What does a binder meet at this site on the Pseudomonas acetyltransferase, an enzyme of the family that moves acetyl groups from acetyl-CoA onto other molecules? Above all, a methionine on a strand, with two arginines just before it in the chain and an alanine and a glutamate just after. Around it lie acidic and basic side chains, and further off a loop and a helix offer tryptophans. A structure prediction model produced both the structures and the binding outcomes described here; nothing was measured.

Target, acetyltransferase: MPVDPHPIRILSQRLSIEPFCEQDAADSFPCITASLTRYMSWEPPASPEEYAQVWRQWLPAIADGSDIVFTIRELANARFTGLVGLHRTGSEAPELGIWIREDKHGLGFGGEAVRAVVQWASQRVAAKHFIYPVATQNRASRRIAEALGGVVIERRMAEKYDSVVYRIPVI
Starting binder, 81 residues: MSLEEALKNFFKSLLRADKRGKLKDAKTRDKFRDQFDELNREFYKAKKKLKKSKKFKKYKKLAAKVVRLLYKSGVNFFFSN

Structure prediction before any mutation:
Amino acid sequence: MPVDPHPIRILSQRLSIEPFCEQDAADSFPCITASLTRYMSWEPPASPEEYAQVWRQWLPAIADGSDIVFTIRELANARFTGLVGLHRTGSEAPELGIWIREDKHGLGFGGEAVRAVVQWASQRVAAKHFIYPVATQNRASRRIAEALGGVVIERRMAEKYDSVVYRIPVI
Amino acid sequence: MSLEEALKNFFKSLLRADKRGKLKDAKTRDKFRDQFDELNREFYKAKKKLKKSKKFKKYKKLAAKVVRLLYKSGVNFFFSN
């Protein structure tokens, strides 16, 4: 069990997954478009400065390990691929969230990243399971949870869409 | 009392916390997020009875304001792929 969350480096077949840092902002900002966020609770930040107001708030939580936003990069070329989050790490049911840049959809990166984080977290947090909220209409994202043994435990209504909450077992 | 009144009271509490800088604390943001998730669960259960009502539209408008404020305070993004 790692004792130092700095440096966390989670590896999969094709991906490197490391805590978000300030230098990742420039790569991630242009990927956050209206199209990407249609199944997300938030809207694209209007400027790098507006985005910075958000990601600066992530940094203290990353540092103390309570909420971790990870940057996903391809191992082969270090290209920014997306963000994956593990929230409320001290709870019995930490929450997962992910987005993959749209030009890299359909390559299995989302499933690969979520599986890698779940495997890593299952060995390090006192979770009994994970939760994964996803828009009811987002079939690709739902398949990720289902492939990990996820089952729907709850339904929610949000401003932009209805969602389901999957329970994903520890592995 | 009503889901609308509960959301209105919640939003007032959230605005107060934001003005006082309390939303910079992750545990405080988690608390508000939990309360908001609970309201959304209750609203989903009541959805069939409330849809197309003026109360339903008012709830959604206020919920959107809550989401924008939580997002700007650093509440994490929720999934898309």

How does the starting binder sit there? The methionine is target M157, and binder residues F43, Y44, K47 and F56 all rest against it in the model. Binder helix 2 supplies most of the charged contacts, to target residues such as R88, E95, E154, R156 and D162. Helix 3 reaches target S41, W42 and V54, and the C-terminal loop reaches W58, H87 and I98. Each mutant below is compared with the reference, meaning the best design so far.

K47 sits on binder helix 2, lying against target M157 and forming a salt bridge with target D162. Is binding to the target enhanced by the K47->P replacement?

Prediction: No, diminished. The model finds no dependable placement for this mutant, so there are no new contacts to read. A likely reason is that proline removes the positive charge that faced D162 and also fits poorly inside a helix. The reference stays the starting design.

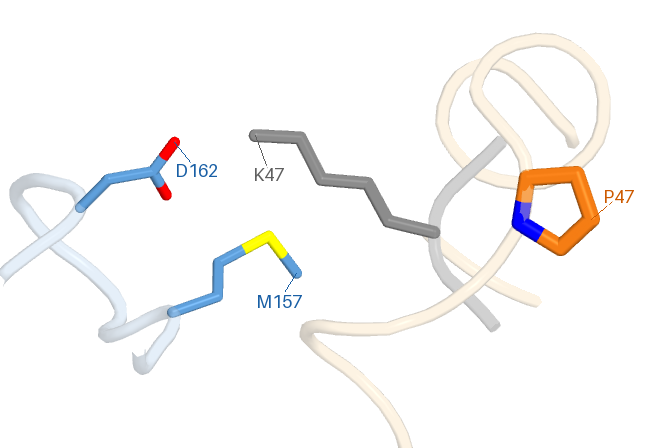
K47->P, with the mutant laid onto the earlier design's pose: old side chain gray, new one orange, target residues M157 and D162 blue. Here and below, any dashes link polar atoms that lie close in one sampled model; the text follows the consensus of the predictions, so the two can differ.

D34, also on helix 2, forms a salt bridge with target R88. Is the D34->E mutant a poorer binder of the target than the reference?

Prediction: Yes, a far poorer binder. Again the modelled pose is too uncertain to yield contacts. Glutamate keeps the negative charge, so charge alone cannot account for the drop; perhaps the longer side chain suits this spot less well. The reference is unchanged.

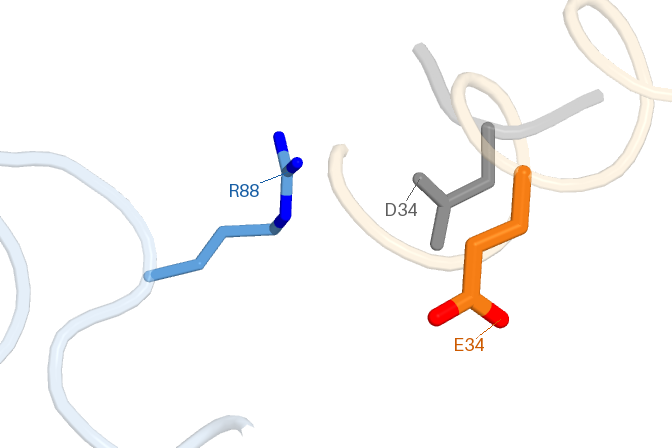
D34->E beside target R88.

D30 lies one turn earlier on helix 2, close to target D67, which carries the same negative charge. Were the binder to carry D30->Q, how would it fare against the target relative to the reference?

Prediction: Likely worse than the reference. No trustworthy pose emerges. This is a surprise, since neutral glutamine should relieve the repulsion from D67, and the listed contacts do not explain the result. D30 stays.

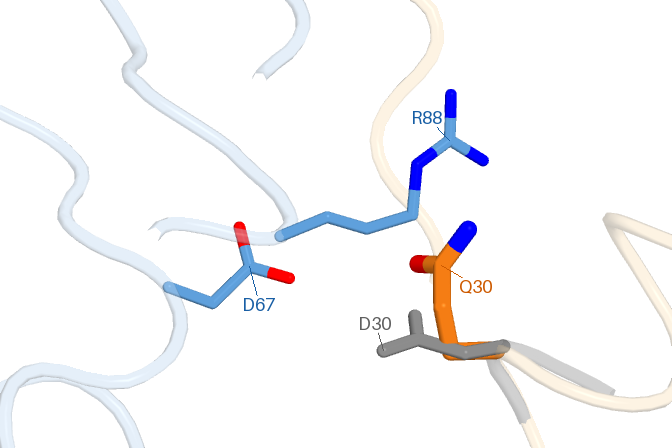
D30->Q, drawn with target D67 and R88.

R29 is next to D30 on helix 2 and only grazes target Q57. Should one expect R29->L to leave binding to the target intact, or change it?

Prediction: Change it, and much for the worse. The model cannot place this mutant reliably. So slight a contact with Q57 does not explain so large a loss. What is certain is that leucine gives up a positive charge near an acidic part of the target, which may matter. R29 stays.

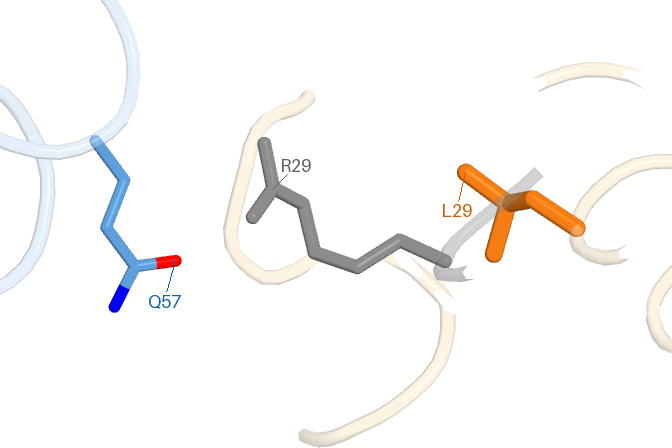
R29->L, drawn with target Q57.

N40, in the middle of helix 2, has only a marginal contact with target M157. Can one order N40->M without worrying about losing binding?

Prediction: Yes, binding should improve by a large margin. The binder's new M40 rests on target R156 and M157 and shares a backbone-to-backbone hydrogen bond with M157. Elsewhere, binder F77 now lies against target H87, while N76 loses its hydrogen bond to W58. The likely reason is that a greasy side chain suits the neighborhood of M157 better than a polar asparagine. N40->M is kept, and the reference now carries it.

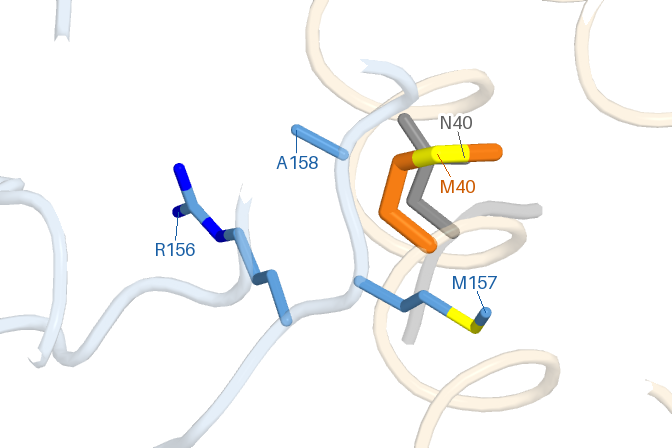
N40->M, with target R156, M157 and A158.

F78 is in the binder's C-terminal loop, against target S41 and P133. Suppose someone swapped in F78->W. Would that be an upgrade for binding?

Prediction: No, more of a wash. W78 still touches P133, trades S41 for E95, and forms a hydrogen bond to E95. Nearby, N81 gains a backbone-to-backbone hydrogen bond with I98 but gives up its contact with S141. One aromatic ring replaces another, and the gains and losses may roughly cancel. The reference keeps F78.

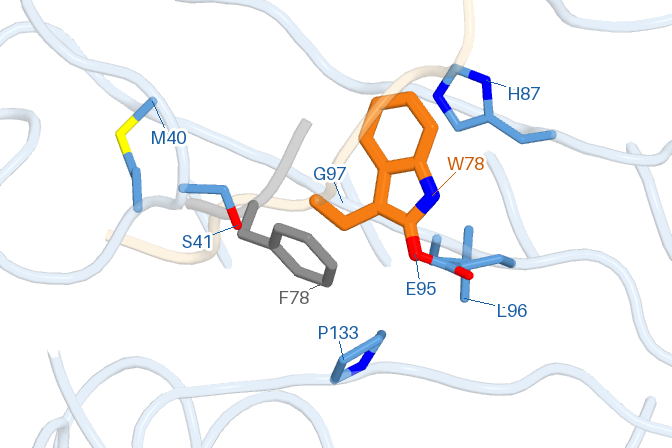
F78->W among target residues M40, S41, H87, E95, L96, G97 and P133.

R33, on helix 2, forms a salt bridge with target E95 while lying near the like-charged R156. Is binding to the target enhanced by the R33->K replacement?

Prediction: No, essentially unaltered. K33 keeps both the salt bridge with E95 and the nearness to R156; the one listed loss is F77's contact with H87. Lysine carries the same positive charge, which probably explains the tie. The reference keeps R33.

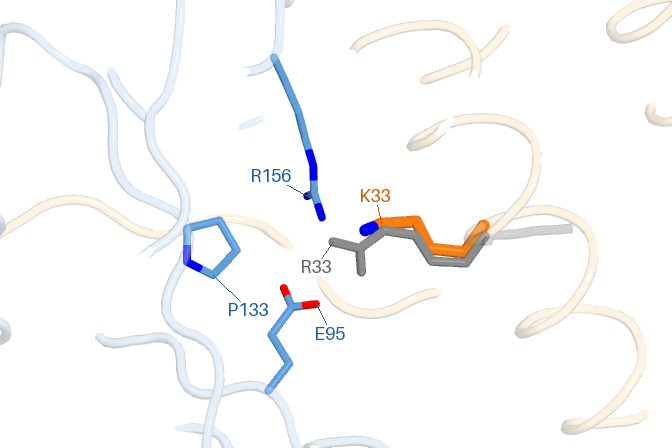
R33->K, with target E95, P133 and R156.

F79 is another loop aromatic, lying against target G97, I98 and W99. Is the F79->Y mutant a poorer binder of the target than the reference?

Prediction: No, it is a better binder. Y79 now lies against target M40 instead. The charged pairs on helix 2 also regroup: R29 gains a hydrogen bond to S66 and a salt bridge with D67, and R33 pairs with D67 rather than E95, moving away from R156. D30 loses its salt bridge with R88. The relief of R33 from a like-charged neighbor may help, though the contacts do not show how the added hydroxyl brings this about. F79->Y is kept, so the reference now has both M40 and Y79.

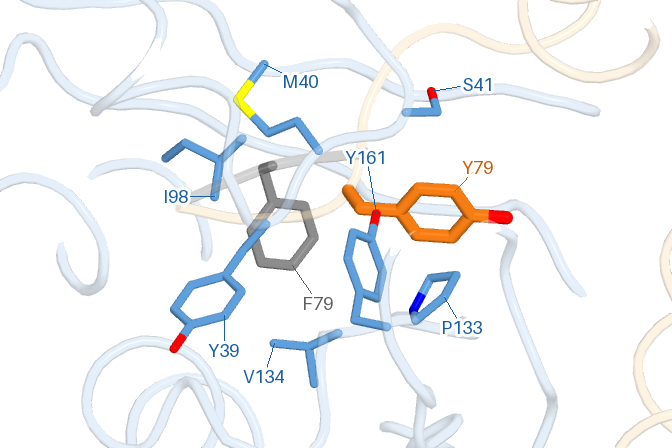
F79->Y, with target Y39, M40, S41, I98, P133, V134 and Y161.

In this new reference F78 hardly meets the target, just skimming S41 and W42. Were the binder to carry F78->W here, how would it fare against the target relative to the reference?

Prediction: Likely worse than the reference. W78 gains a great deal of contact, with W42, W58, V69, L83, V84, G97, I98 and W99, plus a backbone-to-backbone hydrogen bond with S41. Yet R29 loses S66 and D67, and R33 swaps D67 for E95 and returns to R156, while D30 regains its salt bridge with R88. The larger ring's extra contact perhaps does not repay the lost pairs with D67. F78 stays.

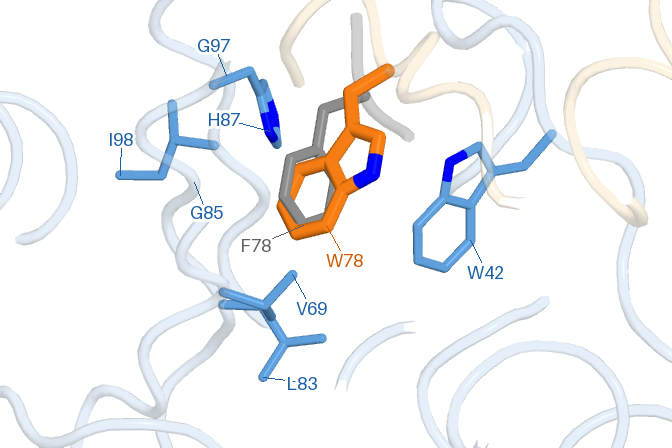
F78->W in the updated design, with target W42, V69, L83, G85, H87, G97 and I98.

D30 now lies against target R88. Should one expect D30->H to leave binding to the target intact, or change it?

Prediction: Change it, for the worse. H30 touches D67 and R88, with a hydrogen bond to D67 and another from its own backbone to R88. In exchange, R33 leaves D67 and R88 for E95, close to R156 again, and K47 loses its contact with M157. A plausible reason is that histidine lacks aspartate's negative charge, which suits a position beside an arginine. D30 stays.

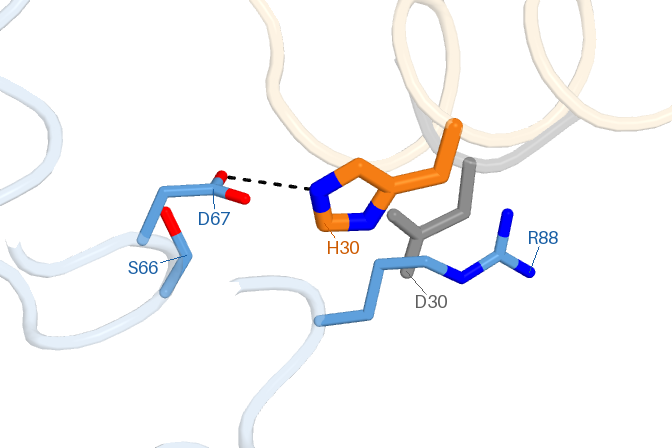
D30->H, with target S66, D67 and R88.

A26 sits near the start of helix 2 and only brushes target S66. Can one order A26->P without worrying about losing binding?

Prediction: No, binding likely drops a long way. P26 holds no steady contact with the target. R29 loses both S66 and D67, and R33 moves from D67 to E95, near R156, though D30 regains R88. Since A26 itself contributes little contact, the harm more likely comes from proline disturbing the helix. A26 stays.

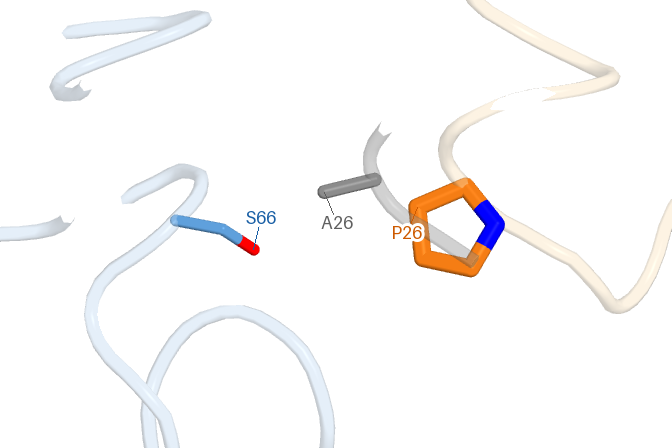
A26->P, with target S66.

F43, on helix 2, lies against target M157. Suppose someone swapped in F43->G. Would that be an upgrade for binding?

Prediction: No, a downgrade. G43 retains only a trace of contact with M157. R29 loses S66, R33 exchanges D67 for E95 and nears R156, D30 regains R88, and D37 is no longer close to the like-charged E95. The simplest reading is that glycine has no side chain to cover the methionine. F43 stays.

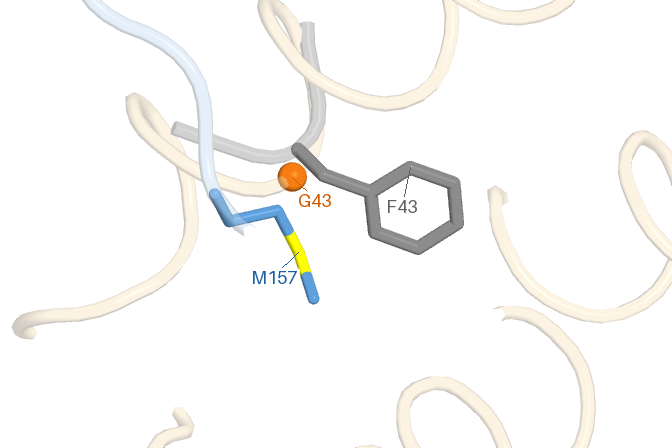
F43->G, with target M157.

F77, in the C-terminal loop, lies against target W58, D67, V69 and H87, and its backbone hydrogen-bonds to W42. Is binding to the target enhanced by the F77->V replacement?

Prediction: No, diminished. V77 touches only S41. R29 loses S66, and R33 gives up D67 and R88 for E95 beside R156, while D30 regains its salt bridge with R88. Valine is smaller and has no aromatic ring, so it probably cannot fill the space phenylalanine did. F77 stays.

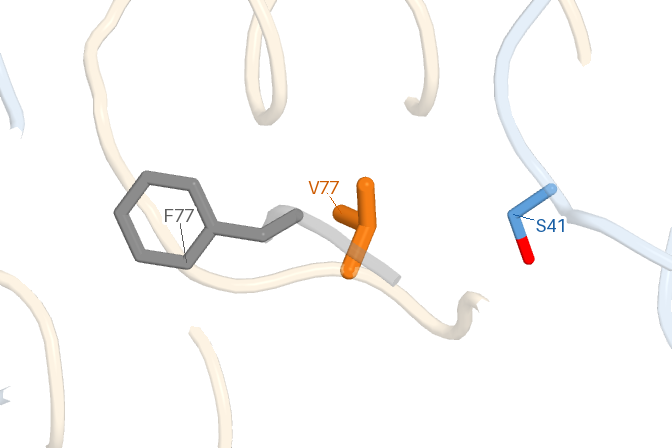
F77->V, with the old binder laid onto the new pose and target S41 drawn.

Y59, on helix 3, lies against target M157 from a different helix than F43. Is the Y59->L mutant a poorer binder of the target than the reference?

Prediction: Yes, a far poorer binder. L59 makes no lasting contact with the target, and the helix 2 pairs shift too: R29 loses S66, R33 trades D67 and R88 for E95 near R156, and D30 regains R88. Leucine is greasy as well, so what is missing is probably the larger aromatic ring. Y59 stays.

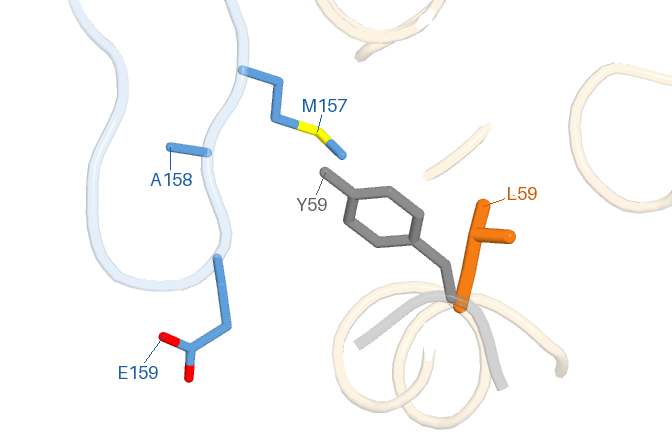
Y59->L, with target M157, A158 and E159.

Y44, on helix 2, lies against target R155, R156, M157 and D162. Were the binder to carry Y44->R, how would it fare against the target relative to the reference?

Prediction: Likely far worse than the reference. The modelled complex is too unsettled to give contacts. Arginine brings a positive charge next to two target arginines, and repulsion is a fair guess at the cause, even with D162 close by. Y44 stays.

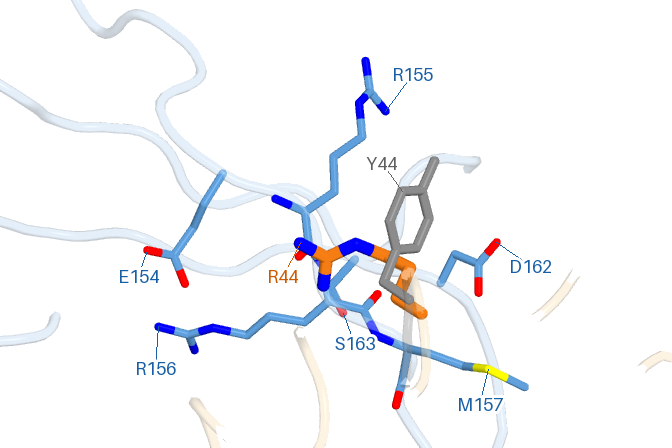
Y44->R, with the mutant laid onto the earlier design's pose and target E154, R155, R156, M157, D162 and S163 drawn.

Which design comes out best? The one carrying N40->M and F79->Y, predicted to bind far better than the starting design. Each replacement improved the prediction when added on its own, N40->M by the larger step.

Final binder: MSLEEALKNFFKSLLRADKRGKLKDAKTRDKFRDQFDELMREFYKAKKKLKKSKKFKKYKKLAAKVVRLLYKSGVNFFYSN

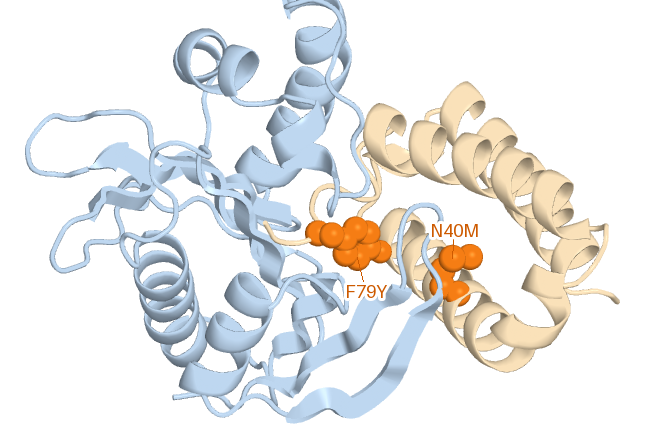
The whole final complex, target pale blue and binder pale orange, with the side chains that differ from the start as orange spheres.

What does this target want from a binder? First, the predictions favor a greasy and aromatic cover over target M157. Binder M40, F43, Y44 and Y59 all touch it, and polar asparagine at 40, glycine at 43, arginine at 44 and leucine at 59 all score as weaker choices in the model.

Second, they favor well-placed charges along helix 2. Aspartate looks best at 34, facing R88, where even glutamate is predicted to cost a lot. It also looks best at 30, where both glutamine and histidine are predicted to fare worse, though the contacts explain this only in part. A positive charge seems to suit 33, where lysine matched arginine in the one background tried, before Y79 was added. Arginine at 29 is predicted to beat leucine, and in the final model it pairs with D67. K47, bridging D162, is better left alone.

Third, the predictions favor aromatics in the C-terminal loop, with phenylalanine at 77 and tyrosine at 79. At 78, tryptophan is predicted to be neutral in one background and harmful in the next, so more contact does not guarantee better predicted binding.

What do the predictions advise against? Proline in helix 2, at 26 or 47; added positive charge beside R155 and R156; and small side chains where an aromatic ring covers the target. Several mutants that are predicted to bind less well also lose the pairing of R33 with D67, a pattern worth watching, though it may simply accompany the predicted drop in binding and not cause it.